# Nanobody variants against UPF0235 protein CL902_11025

The target is UPF0235 protein CL902_11025 from Chloroflexota.

Target sequence: METQNGKPAESNSTLKIRVQPRASRNQVDGFEEDTLRLRVTAPPTEGKANAGVIALLARTLGISKSRIEIIRGHNSRDKIVSIRALTAPEVLSRIEATGID

Starting nanobody (VHH), numbered sequentially rather than by an antibody scheme: QVQLVESGGGLVQAGGSLRLSCAASGRGYSIGNMGWYRQAPGKQRELVAAISSGGSTNYGDFVKGRFTISRGNAKNTVYLQMNSLSVEDTAVYYCAAVLALFYSPGFPREEEYAYWGQGTQVTVSS

Predicted starting complex, target first:
Amino acid sequence: METQNGKPAESNSTLKIRVQPRASRNQVDGFEEDTLRLRVTAPPTEGKANAGVIALLARTLGISKSRIEIIRGHNSRDKIVSIRALTAPEVLSRIEATGID
Amino acid sequence: QVQLVESGGGLVQAGGSLRLSCAASGRGYSIGNMGWYRQAPGKQRELVAAISSGGSTNYGDFVKGRFTISRGNAKNTVYLQMNSLSVEDTAVYYCAAVLALFYSPGFPREEEYAYWGQGTQVTVSS
Repeated sequence: METQNGKPAESNSTLKIRVQPRASRNQVDGFEEDTLRLRVTAPPTEGKANAGVIALLARTLGISKSRIEIIRGHNSRDKIVSIRALTAPEVLSRIEATGID
Repeated sequence: QVQLVESGGGLVQAGGSLRLSCAASGRGYSIGNMGWYRQAPGKQRELVAAISSGGSTNYGDFVKGRFTISRGNAKNTVYLQMNSLSVEDTAVYYCAAVLALFYSPGFPREEEYAYWGQGTQVTVSS
């Protein structure tokens, strides 16, 4: 399956994030060297912070929550998130358009 | 923003050697995988070599052991040693990089590289 002729195959991006729970607001803070920092208002209790992360990323990227899955670090501030059908450059561009400006 | 700056291109006689360098600079981003691509007039851009942050390498089939990619100690610089050059190697050579914040179990496909240099011309004369 090849995409060299200008139409990429559907592919996932996997993004490294660091999450601060119990924050005063839900916010993308920006990039550290190798992670994206996020704040969520949800407590760190089972599932709530993770749901907050998914909701925040969905809003930031302009995609449905169903395209976002935490694949590593469910119980850690450091998580790896899969994002369906966006390439890494596209994910970065959308975050920079909303979170850095 | 990350900028990639290539250097080391130029004119060389067939059978000769060149060493290309690429340095990444910019605030707030760690560089993950880096690579070299080339494009000759009228041809599609093609992989020359790629290197991971851990030092693993991948080469285009046409390289056939003539080129070696390596990474500087600071990991934000990549080199391409090009030996036994022939006229068919004449092309613009581009440096490319992916940010470390994106996880990849293998080498990135061309469309996954987020940053590209302006290119450096390599011309091999017979």

All structures and outcomes here are computed predictions, not measurements, and real binding may differ.

## 1. Ser104Gly

Ser104Gly, in the binder's CDR3, is predicted to weaken binding greatly, so the starting design remains the incumbent, the best so far. Ser104 has no consistent contact with the target, yet the mutant cannot be placed with confidence. Contacts do not explain this, although glycine may make the loop too flexible.

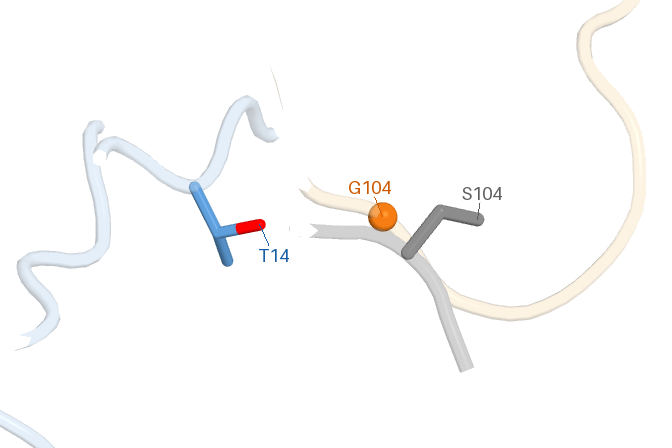
Ser104Gly near target Thr14, with the old side chain in gray, the new one in orange and target residues in blue. Only one of the repeated predictions is pictured each time, with dashes for its possible hydrogen bonds; a bond that most other predictions lack is treated as absent in the text.

## 2. Phe102Leu

Predicted affinity is much lower with Phe102Leu in CDR3, and the substitution is dropped. The incumbent's ring rests on a hydrophobic patch formed by the target's strand residue Leu15 and helix residues Ala88, Val91 and Leu92. With leucine, no reliable complex emerges. It is also hydrophobic, but may be too small or the wrong shape to cover the patch.

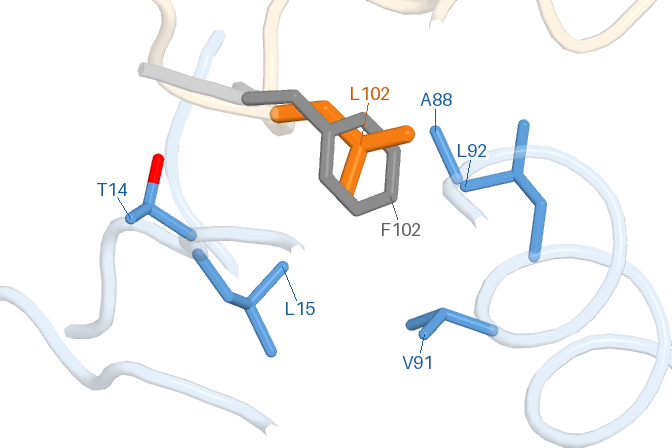
Phe102Leu with target Thr14, Leu15, Ala88, Val91 and Leu92.

## 3. Glu112Ile

Glu112Ile in CDR3 is predicted to be neutral, and the incumbent stays. Neither side chain holds a persistent contact with the target, which suggests that the negative charge contributes little in this design.

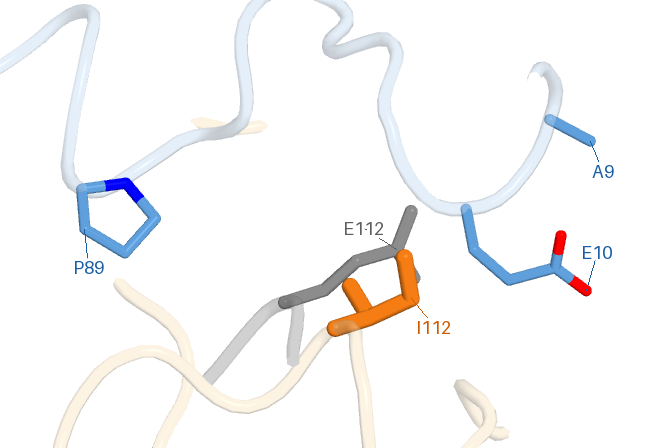
Glu112Ile near target Ala9, Glu10 and Pro89.

## 4. Phe102Val

The Phe102Val mutant is far less likely to bind, by the model, and is set aside. Where phenylalanine meets target Leu15, Ala88, Val91 and Leu92, valine leaves the binder's placement uncertain. Shorter even than leucine, it probably cannot span the space between strand and helix.

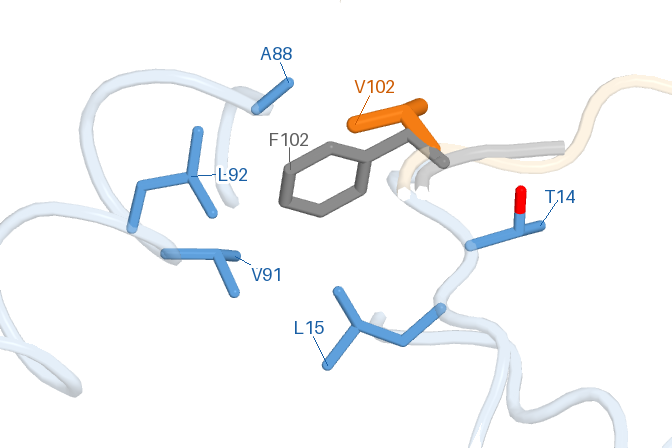
Phe102Val with target Thr14, Leu15, Ala88, Val91 and Leu92.

## 5. Arg109Gly

Arg109Gly in CDR3 leaves predicted affinity about the same and is not carried forward. Position 109 forms no stable contact before or after. This part of the loop appears to tolerate glycine much better than position 104 does.

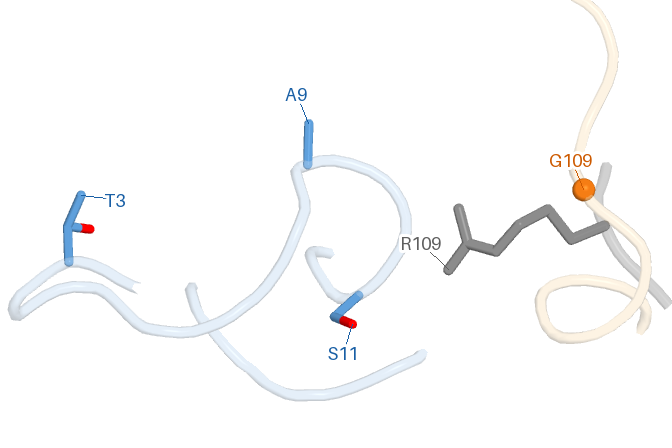
Arg109Gly near target Thr3, Ala9 and Ser11.

## 6. Phe102Tyr

Phe102Tyr is expected to reduce affinity sharply, so Phe102 stays. Tyrosine retains the ring that lies against target Leu15, Ala88, Val91 and Leu92, but gives no dependable bound structure. Its hydroxyl may lack room or a hydrogen-bond partner on this nonpolar patch. Aromatic character alone does not seem sufficient.

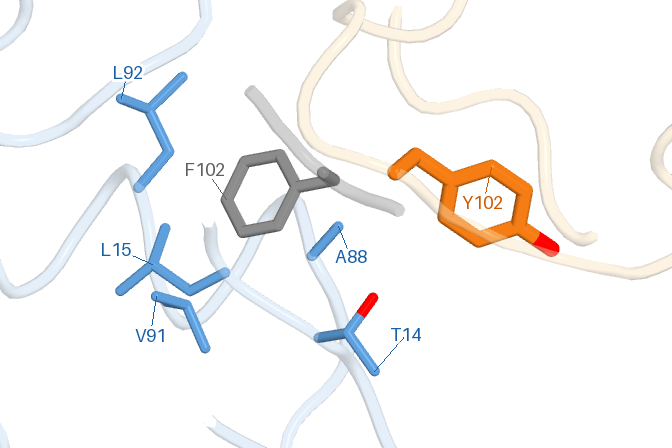
Phe102Tyr with target Thr14, Leu15, Ala88, Val91 and Leu92.

## 7. Leu101Ala

Leu101Ala in CDR3 is predicted to strengthen binding greatly, and this mutant becomes the incumbent. Leucine contacts target Leu15, Phe31, Asp34 and Thr35, and forms a backbone-to-backbone hydrogen bond with Lys16. Alanine keeps that bond and only the Phe31 and Thr35 contacts.

Elsewhere, binder Leu99 and Phe102 now reach target Phe31, and binder Gly28 gains a backbone hydrogen bond with target Glu33. Two hydrogen bonds disappear, from binder Tyr29 to target Glu96 and from the backbone of binder Ala100 to target Lys16. A plausible reading is that leucine crowds the site, while a methyl group lets its neighbours settle around target Phe31.

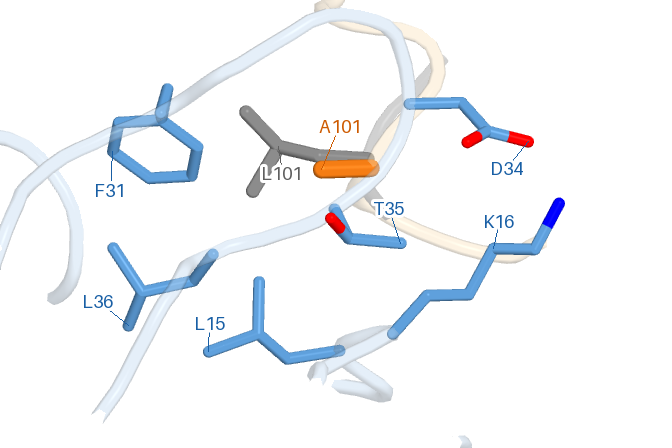
Leu101Ala among target Leu15, Lys16, Phe31, Asp34, Thr35 and Leu36.

## 8. Leu99Phe

Leu99Phe in CDR3 is predicted to be deleterious and is not kept. Leucine touches target Phe31, and the ring also reaches target Leu92. However, binder Ala101 trades target Thr35 for Asp34, and binder Ala100 loses its own contact with Asp34. The added bulk seems to shift the adjoining loop out of a better fit.

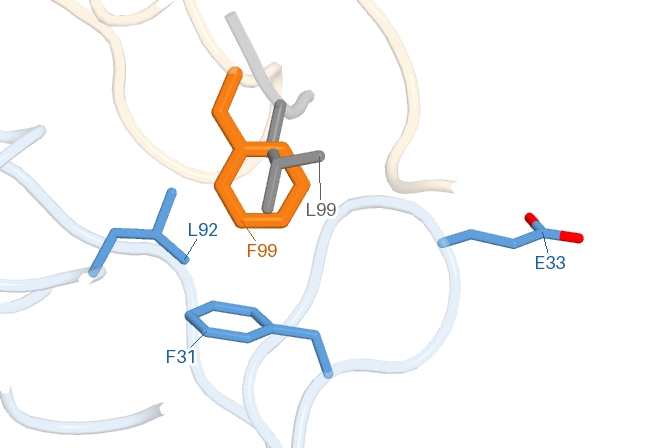
Leu99Phe with target Phe31, Glu33 and Leu92.

## 9. Ser104Phe

Predicted affinity is higher with Ser104Phe, which joins Leu101Ala in the incumbent. Serine has no regular partner, whereas phenylalanine lies against Ala88 on the target's helix. The gain may come from this nonpolar contact or from a better-ordered loop, and the latter would also fit the poor result for glycine.

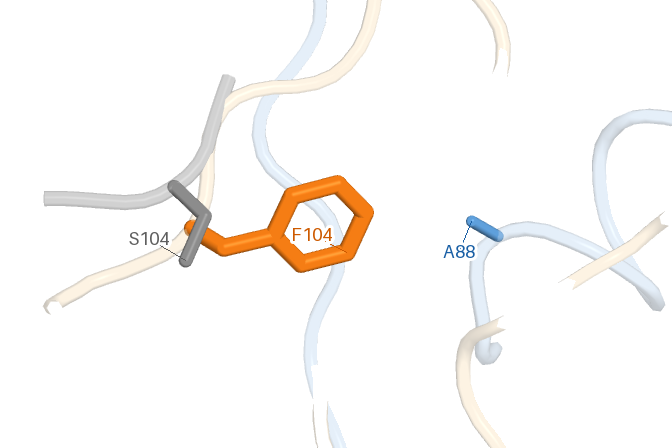
Ser104Phe beside target Ala88.

## 10. Leu99Phe with Phe104 present

On the new incumbent, Leu99Phe is again predicted to weaken binding, and Leu99 stays. The ring keeps target Phe31 and adds Glu33 and Leu92, while binder Tyr29 regains its hydrogen bond to target Glu96. Once more, binder Ala101 exchanges target Thr35 for Asp34. This repeated shift suggests that the seating of the loop matters more than the added contacts.

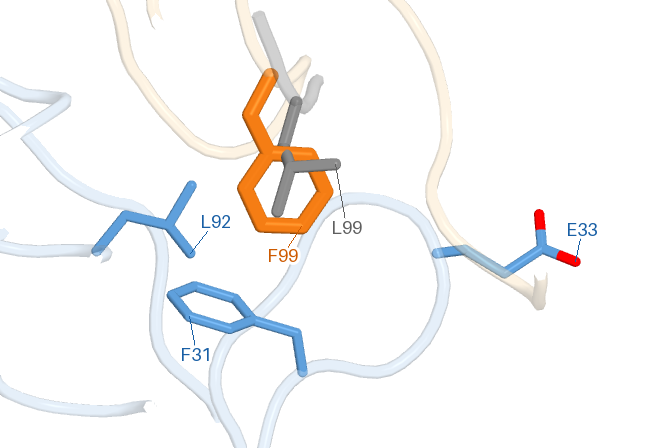
Leu99Phe beside target Phe31, Glu33 and Leu92.

## 11. Gly28Arg

Gly28Arg in CDR1 is expected to leave affinity essentially unchanged, so the incumbent stands. Both residues make the same main-chain hydrogen bond with target Glu33. Arginine gains no salt bridge, despite the acidic residues in this stretch of the target.

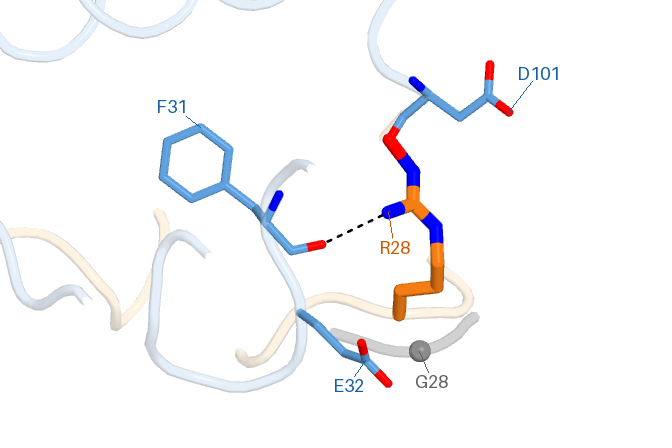
Gly28Arg near target Phe31, Glu32 and Asp101.

## 12. Glu112Tyr

Glu112Tyr is predicted to be strongly deleterious and is discarded. In the incumbent, glutamate only grazes target Asn12, Ala88 and Pro89. Tyrosine presses against target Ser11 and Thr87 and hydrogen-bonds to the Asn12 backbone, contacts that do not themselves explain the loss. Since isoleucine is neutral in the starting design, the ring's bulk is a likelier cause than the missing charge.

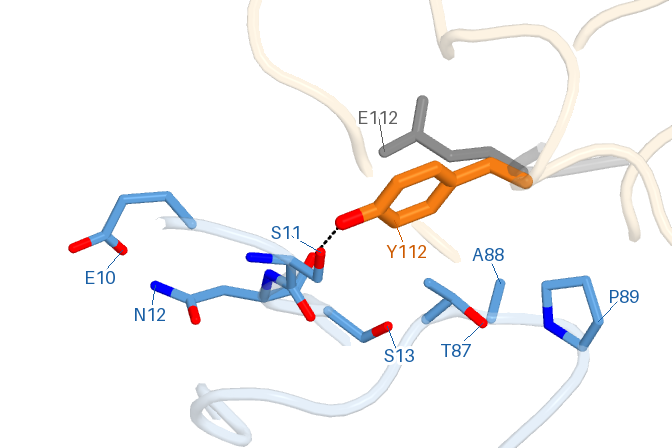
Glu112Tyr with target Glu10 to Ser13 and Thr87 to Pro89.

## 13. Glu111His

With Glu111His in CDR3, the binder is about as likely to bind, by the model, and Glu111 is retained. Glutamate brushes target Ser11, Thr87 and Pro89, while histidine forms a hydrogen bond to Ser11. That bond may gain little over the bonds to water it replaces.

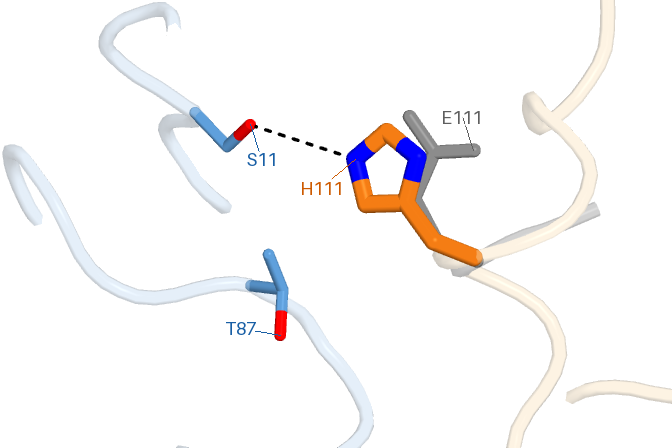
Glu111His with target Ser11 and Thr87.

## 14. Ser30Tyr

Ser30Tyr in CDR1 is predicted to be neutral and is not adopted. Both residues lie against target Glu33 and pair with its backbone, and tyrosine also touches target Asp34. As at position 28, the main chain appears to supply the useful interaction.

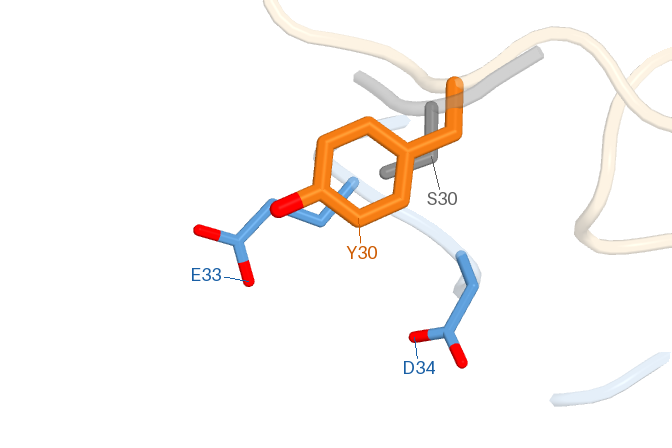
Ser30Tyr with target Glu33 and Asp34.

## 15. Tyr103Phe

Predicted affinity is about the same for Tyr103Phe in CDR3, leaving the incumbent in place. Phenylalanine preserves the backbone hydrogen bond with target Thr14 and the contacts with Thr14, Lys16 and Ile80, and adds target Leu15. The hydroxyl therefore seems dispensable.

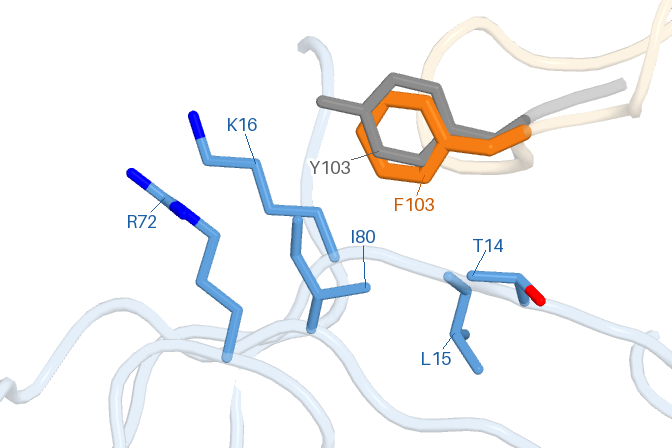
Tyr103Phe with target Thr14, Leu15, Lys16, Arg72 and Ile80.

## 16. Tyr103Ile

Tyr103Ile is expected to enhance affinity and enters the incumbent. Like tyrosine, isoleucine pairs with the backbone of target Thr14 and rests on target Thr14, Lys16 and Ile80, so the contacts do not account for the gain. Beta-branched residues favor an extended backbone, which may suit pairing with the target's strand.

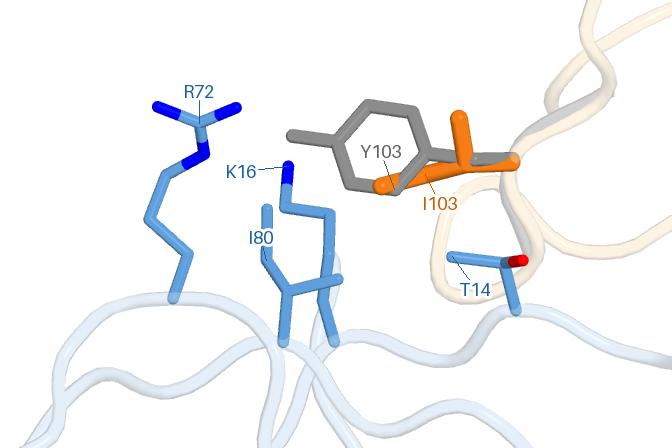
Tyr103Ile with target Thr14, Lys16, Arg72 and Ile80.

## Final design

The top-ranked variant combines Leu101Ala, Tyr103Ile and Ser104Phe, and its predicted affinity is much higher than the starting design's. The interface is modelled with confidence.

Final sequence: QVQLVESGGGLVQAGGSLRLSCAASGRGYSIGNMGWYRQAPGKQRELVAAISSGGSTNYGDFVKGRFTISRGNAKNTVYLQMNSLSVEDTAVYYCAAVLAAFIFPGFPREEEYAYWGQGTQVTVSS

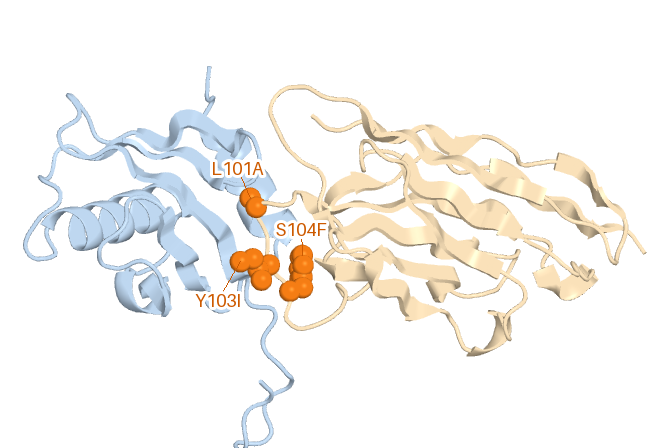
The whole final complex, with the target in pale blue, the binder in pale orange and the Ala101, Ile103 and Phe104 side chains as orange spheres.

## What this target wants from a binder

The predictions favor a CDR3 that pairs with the target's strand, through backbone hydrogen bonds from binder positions 101 and 103 to target Lys16 and Thr14. Position 101 does better with small alanine than with leucine, and position 103 with isoleucine than with either aromatic residue tried. Between them, binder Phe102 covers target Leu15, Phe31, Ala88 and Val91. Phenylalanine is also favored at 104, although its contact with target Ala88 is not a steady feature of the final model.

Around this core, binder Leu99 meets target Phe31, and the backbones of binder positions 28 and 30 hold target Glu33 while tolerating the larger side chains tried. Binder Ala100, Ala114 and Tyr115 touch target Asp34, Pro89 and Leu92 respectively, but their preferences are untested. Binder Arg109 hydrogen-bonds to target Ser11 in the final model, though it appears dispensable in the starting design.

The predictions disfavor leucine, valine or tyrosine at binder position 102, glycine at 104, phenylalanine at 99 and tyrosine at 112. The last two add contacts yet lower predicted affinity, suggesting that a well-seated CDR3 counts for more than extra bulk.